The target is a universal stress protein from Paenibacillus.

Target sequence: MLFNNVLVPYDGTEQSRKALESAIDMLKLNPAAKLFVLHVYDFKKMYMADSVLTVPVSVNMEQYEIAEQIVEEAKQRVASLANETHVELQQGTPAQMILEFGKKHAIDFIVIGSRGLRPIGEWVLGSVSHHVVQHTQVPVLVIK

Starting minibinder: DDDDDDEDAGLVAVVLQRPSGRRFEFTLRLNSQAERNIERFRRAFRRAVENDEEGSPVMTEEDDELLQRVVRVLRILAQ

This is the structural model for those sequences.
Amino acid sequence: MLFNNVLVPYDGTEQSRKALESAIDMLKLNPAAKLFVLHVYDFKKMYMADSVLTVPVSVNMEQYEIAEQIVEEAKQRVASLANETHVELQQGTPAQMILEFGKKHAIDFIVIGSRGLRPIGEWVLGSVSHHVVQHTQVPVLVIK
Amino acid sequence: DDDDDDEDAGLVAVVLQRPSGRRFEFTLRLNSQAERNIERFRRAFRRAVENDEEGSPVMTEEDDELLQRVVRVLRILAQ
């Protein structure tokens, strides 16, 4: 029995696009499976950096607009997939939101991107991917 | 960072947790030798189970099902 609820954390980078395409290929052979694509954007740095007052309110609006463009682009990439798909946008701490989303939607497989390998053969993960891999209980496929 | 050669194309990592046990991490290439590499992954998982001090050191039906599902995904991606 294949996995039923697949999550792709997505930020519009080449690595996350490759992860999304891999998940799409994975789901084509299981038409009952659902695909969840989640983008998380975070305003918390602005609040936590109170002593550095260089980020105006208009920058927050631009970040939201960029986040919406990322979501719209992801919707276009999954538009031809026959499976049930959910493309979602949330505001918060990315790794935490991804893990909480996974529990809420009974995600049973995560496909996530990476930056590459270190000279000793270990993956070079972004901080979000690293945190997700360390704290999730479901299988994770990490895509280069 | 992103200028890997075609020989390194298809590099993936698999992170698994046994239903009753420990978390494992594996790396393999889904290139022209993908079936060989997938078989090496299958053997590595079985060896990791045999060395698992926290869980049963014997492959269970649940372990086999988990492994089969992941192998099928890897084969799909290797095509």

All structures and binding effects here are inferred by computation, not observed in experiments.

According to the structural model, D4->Q + V15->Q + R23->Y sharply decreases binding. In the starting binder, D4 forms a salt bridge with target K144, V15 rests against target V133 while pairing its backbone with V140, and R23 hydrogen bonds to the target's T136 backbone. The mutant can't be placed reliably at all. Losing the charges or putting a polar group in a greasy spot could be responsible, but the swaps can't be separated.

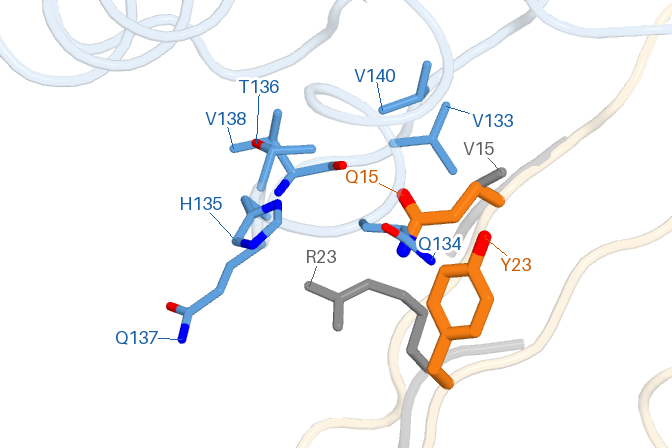
Binder V15->Q and R23->Y near target V133, T136 and V140, with old side chains gray, new ones orange and target residues blue. Dashes in these pictures mark polar contacts in a single prediction; only those that persist from model to model count as bonds in the text.

L11->E + A13->V + T27->W, applied to the starting design, yields a roughly equivalent predicted binder. Binder positions 11 and 13 keep their backbone hydrogen bonds to target K144 and V142. E11 and W27 now lean on K144, while positions 13 and 27 both let go of target W123. Gains and losses may cancel, and the start remains the current lead.

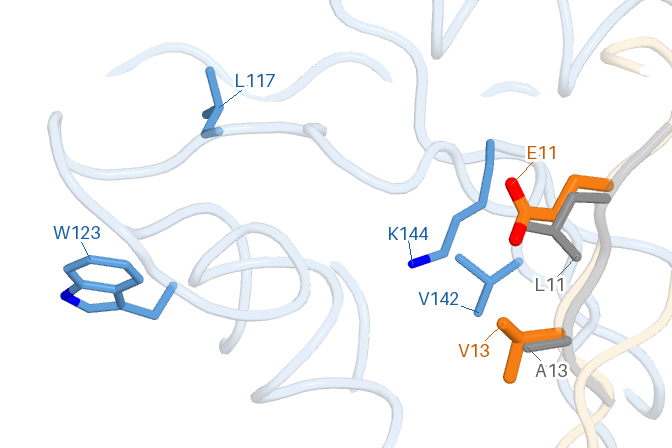
Binder A13->V and L11->E beside target W123, V142 and K144.

V12->Y, placed in the current lead, shifts modelled binding unfavorably. Valine on the binder's first strand touches target L141, and tyrosine reaches I143 as well. The extra contact doesn't explain the drop, though the large ring may fit awkwardly.

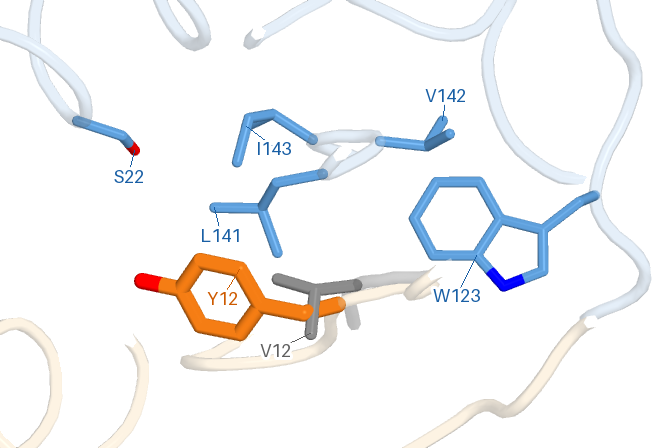
Binder V12->Y near target L141 and I143.

The model says R23->M decreases binding. On the binder's second strand, arginine donates a hydrogen bond to the backbone of target T136. Methionine can't do that and settles against target V133, apparently a poor trade.

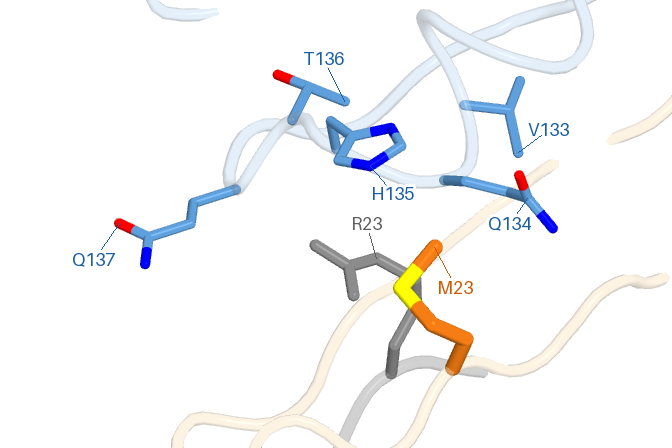
Binder R23->M alongside target V133 through Q137.

A13->N yields a much looser predicted binder. Alanine sits against target W123 and V142, whereas the asparagine mutant has no dependable docking position. A likely reason is that the amide must shed water to enter a nonpolar site.

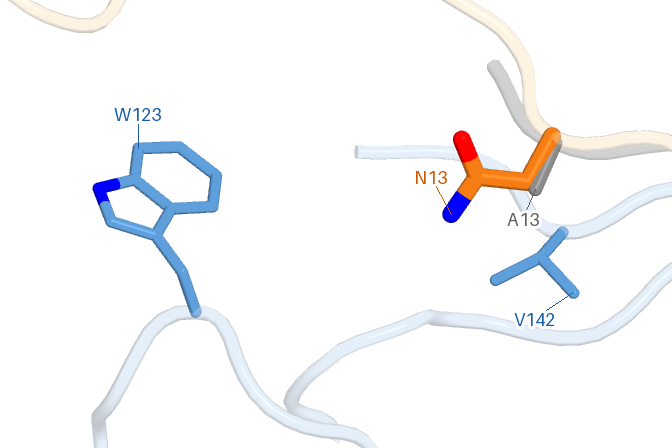
Binder A13->N next to target W123 and V142.

L11->F + R29->L moves computed binding in an unfavorable direction. Binder F11 only grazes target K144, where leucine made a backbone hydrogen bond. Position 29 has no lasting target contact either way, so disturbed strand pairing is the natural suspect, although an indirect effect of L29 is possible.

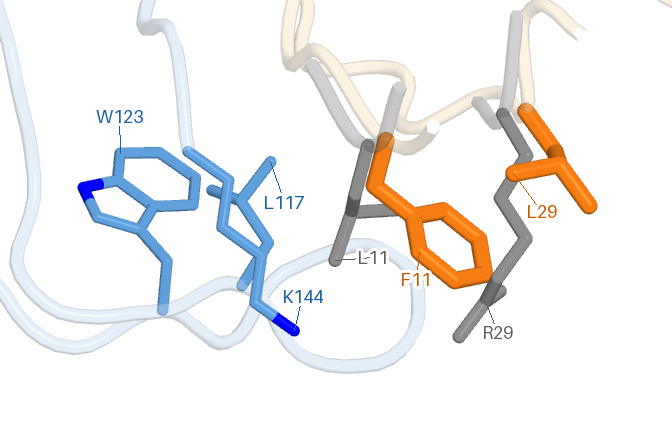
Binder L11->F and R29->L, shown with target L117, W123 and K144.

In the structural model, A13->L greatly increases binding, and this mutant becomes the current lead. Leucine keeps alanine's contacts with target W123 and V142, including the V142 backbone hydrogen bond. It probably fills that hydrophobic space more completely, burying more surface without asparagine's polar cost. A salt bridge also appears between binder R69 and target D108.

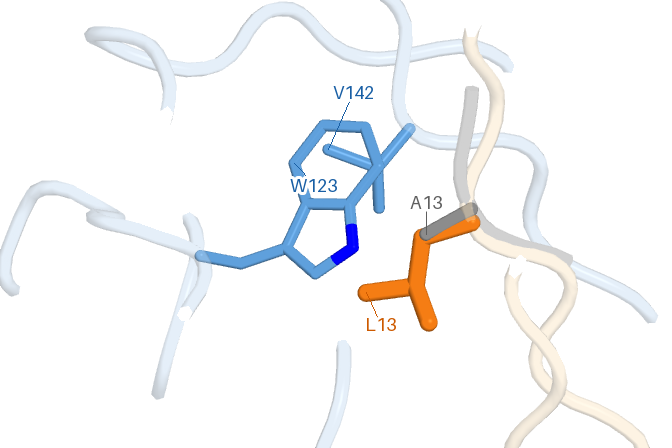
Binder A13->L against target W123 and V142.

D8->E yields a predicted binder on a par with the current lead, so it isn't kept. Aspartate in this binder loop only brushes target K144, while the longer glutamate lies against it and forms a salt bridge. The R69 bridge to target D108 disappears, however, and an exposed ion pair may be worth little anyway.

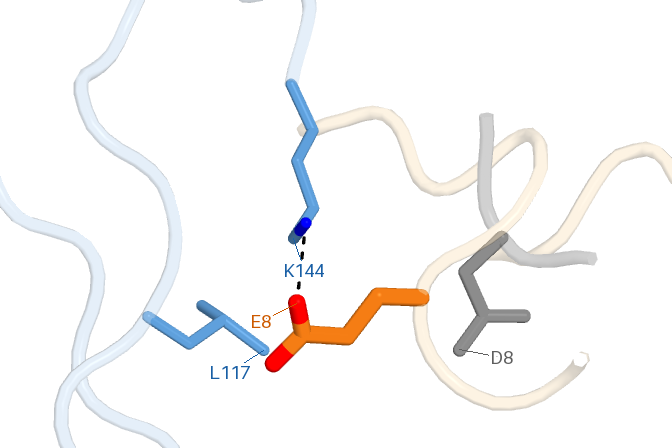
Binder D8->E near target K144 and L117.

L13->A + V14->N + R72->H shifts predicted binding strongly for the worse. These binder residues had touched target W123 and V142, L141, and L2, respectively, and the complex now has no trustworthy arrangement. Alanine at 13 still docked in the starting design, so the other swaps probably contribute, perhaps by setting a polar asparagine against L141.

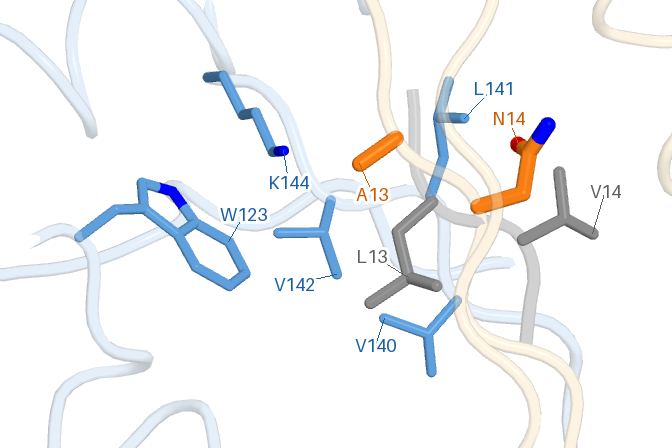
Binder L13->A and V14->N near target W123, L141 and V142.

By the model's account, L13->F + V73->I + L77->G drastically decreases binding. Besides L13's contacts, the lead has V73 on its second helix against target F3, M26 and F109, and L77 against target S22 and M26. The mutant's placement is too uncertain to read. The bigger side chains may crowd their sites, and glycine removes packing and tends to weaken helices, but no swap is isolated.

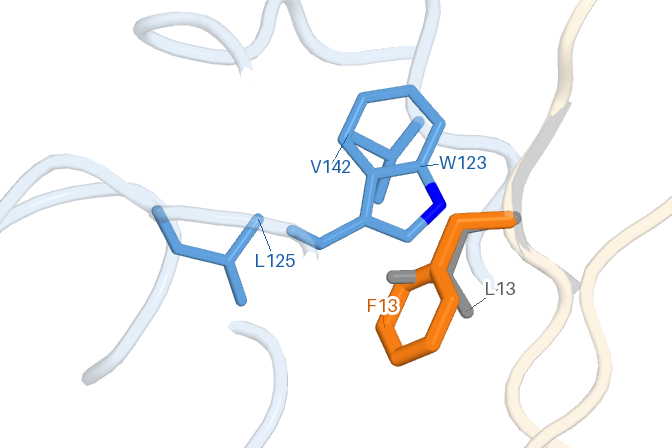
Binder L13->F among target W123, L125 and V142.

L66->M + R72->W yields a tighter predicted binder and takes over as the current lead. Both helix positions keep their partners, target P139 for 66 and target L2 for 72. Binder V70 picks up target F3, while R69 loses its bridge to D108. Flexible methionine or broad tryptophan may fit this nonpolar surface better, but this mutant can't tell us which.

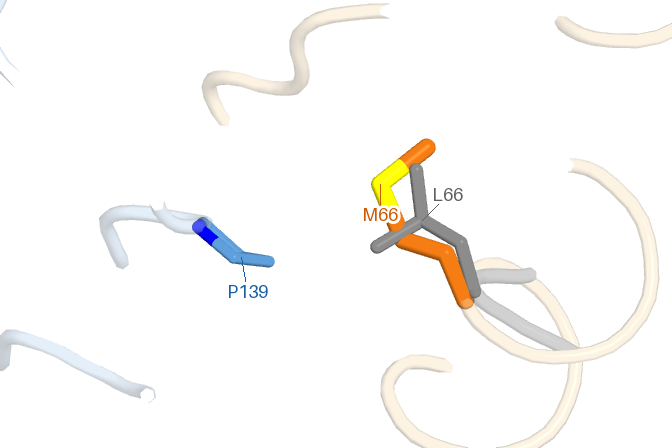
Binder L66->M beside target P139.

L13->I + R69->T, placed in the current lead, causes a large unfavorable shift in modelled binding. Isoleucine keeps target V142 but exchanges W123 for L117, and binder L11 loses both L117 and W123. Threonine touches only target L2, giving up arginine's hydrogen bond to the M1 backbone and its packing on M1 and F3. Contacts gained elsewhere evidently don't compensate, and either swap could be the cause.

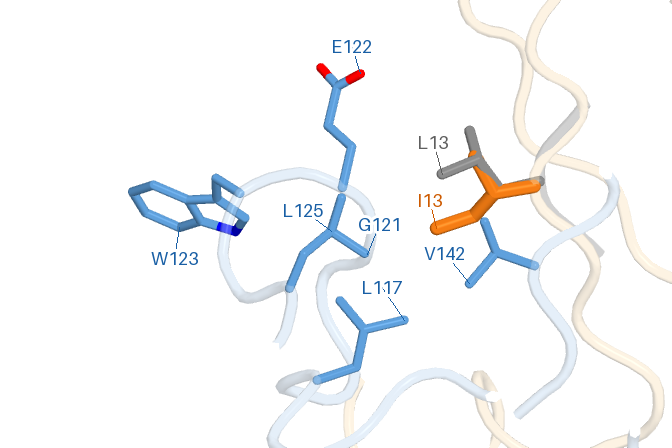
Binder L13->I near target L117, W123 and V142.

According to the model, Q17->V + R18->M + T27->P increases binding, and all three enter the current lead. Binder V17 lies against target T136 and Q137, dropping glutamine's hydrogen bond to the V138 backbone. P27 stays on target W123 without threonine's hydrogen bond, and position 18 makes no persistent contact before or after. Binder L11 regains its backbone bond to target K144. Better strand alignment might outweigh the lost bonds, but the credit can't be assigned.

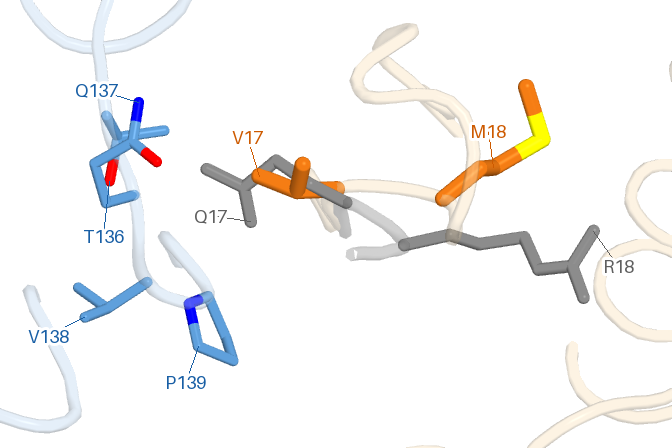
Binder Q17->V and R18->M near target T136 through P139.

W72->R yields a binder predicted to match the current lead, which keeps its tryptophan. Arginine also touches target L2, presumably through its long aliphatic stem, although binder I76 loses target M26. This suggests that methionine mattered more in the earlier L66->M + R72->W pair, with the caveat that the background has since changed.

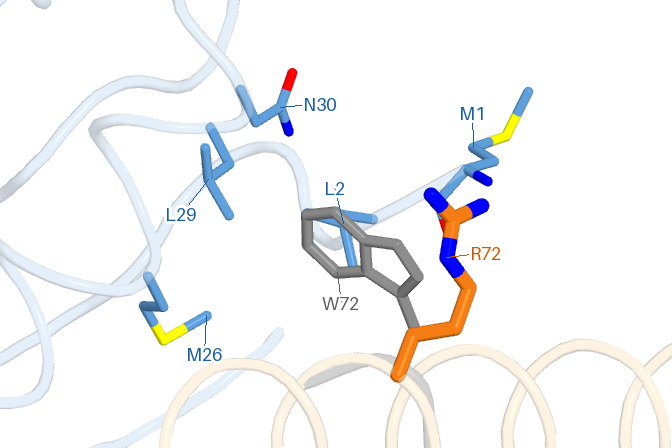
Binder W72->R near target L2 and M26.

L11->E + L16->M leaves computed binding about where it was and isn't carried forward. Binder E11 gives up target L117 and the K144 backbone bond, but gains a salt bridge to K144 and a hydrogen bond to W123. M16 rests on target P139 as leucine did, and binder R23 adds bonds to the target's V133 and H135 backbones. Position 11 seems able to use either the greasy or the polar parts of its neighbors.

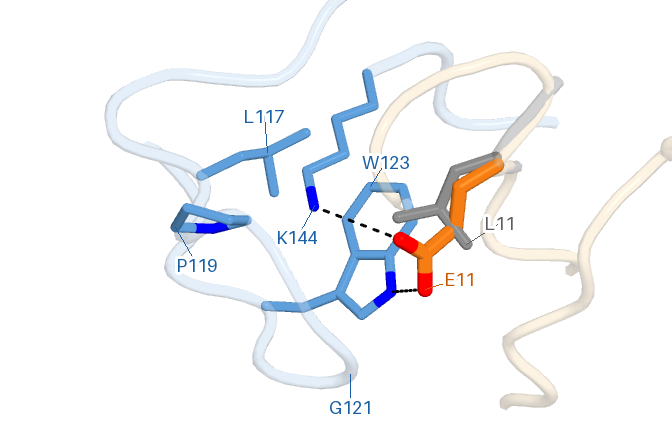
Binder L11->E among target L117, W123 and K144.

The model finds binding essentially unaffected by V17->Q + P27->S + W72->R, so the current lead stays. Binder Q17 keeps target Q137 but not T136, S27 hydrogen bonds to target W123 where proline packed against it, and R72 still touches target L2. Binder R23 loses target H135, and I76 loses M26. V17 and P27 therefore look dispensable, and the contacts leave the earlier gain from Q17->V + R18->M + T27->P unexplained.

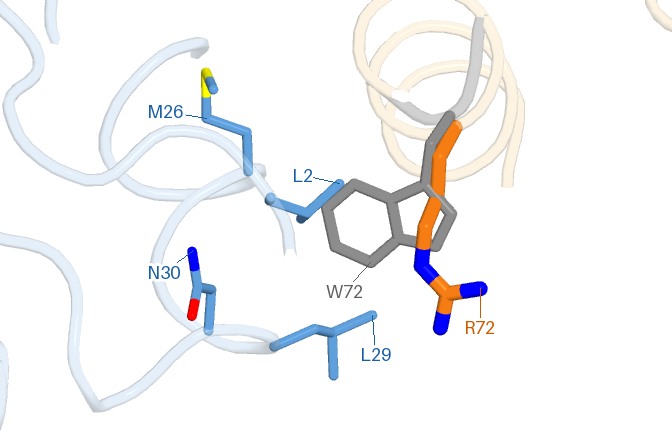
Binder W72->R beside target L2, M26 and L29.

The best design overall carries A13->L + Q17->V + R18->M + T27->P + L66->M + R72->W. It has a confidently modelled interface and is predicted to bind far better than the start.

Final sequence: DDDDDDEDAGLVLVVLVMPSGRRFEFPLRLNSQAERNIERFRRAFRRAVENDEEGSPVMTEEDDEMLQRVVWVLRILAQ

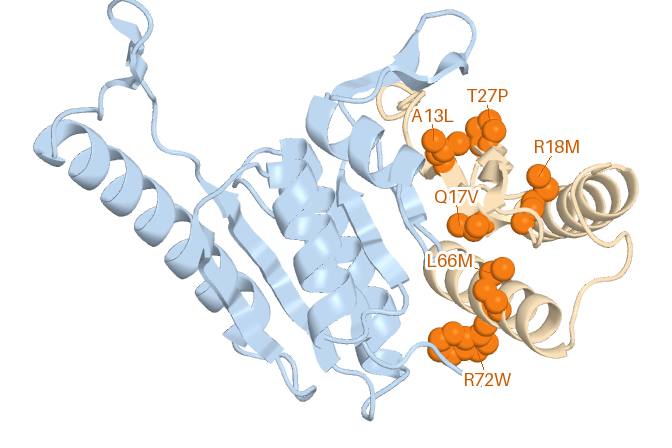
The final complex, with the target pale blue, the binder pale orange and side chains that differ from the start as orange spheres.

For this target, the predictions favor a binder strand that pairs with the backbone of target V140, V142 and K144 through positions 15, 13 and 11. The clearest preference is leucine at binder 13, against target W123 and V142. Alanine is much weaker there and asparagine is strongly disfavored, while isoleucine and phenylalanine appear only in poor combinations. Valine at 12 beats tyrosine, and arginine at 23, which bonds to the target backbone around T136, beats methionine.

The modelled interface also relies on the binder's second helix, with M66, V70, V73, I76 and L77 covering target P139, F3, F109, M26, L29 and S22, and R69 lying across the target's N-terminus. Keeping those residues is the cautious choice, as is avoiding polar swaps at binder 14 and 15, though that evidence comes from combined swaps. Binder positions 8, 11, 16, 17, 27 and 72 look more forgiving, apart from a doubt over phenylalanine at 11, and adding salt bridges to target K144 brings no net predicted gain.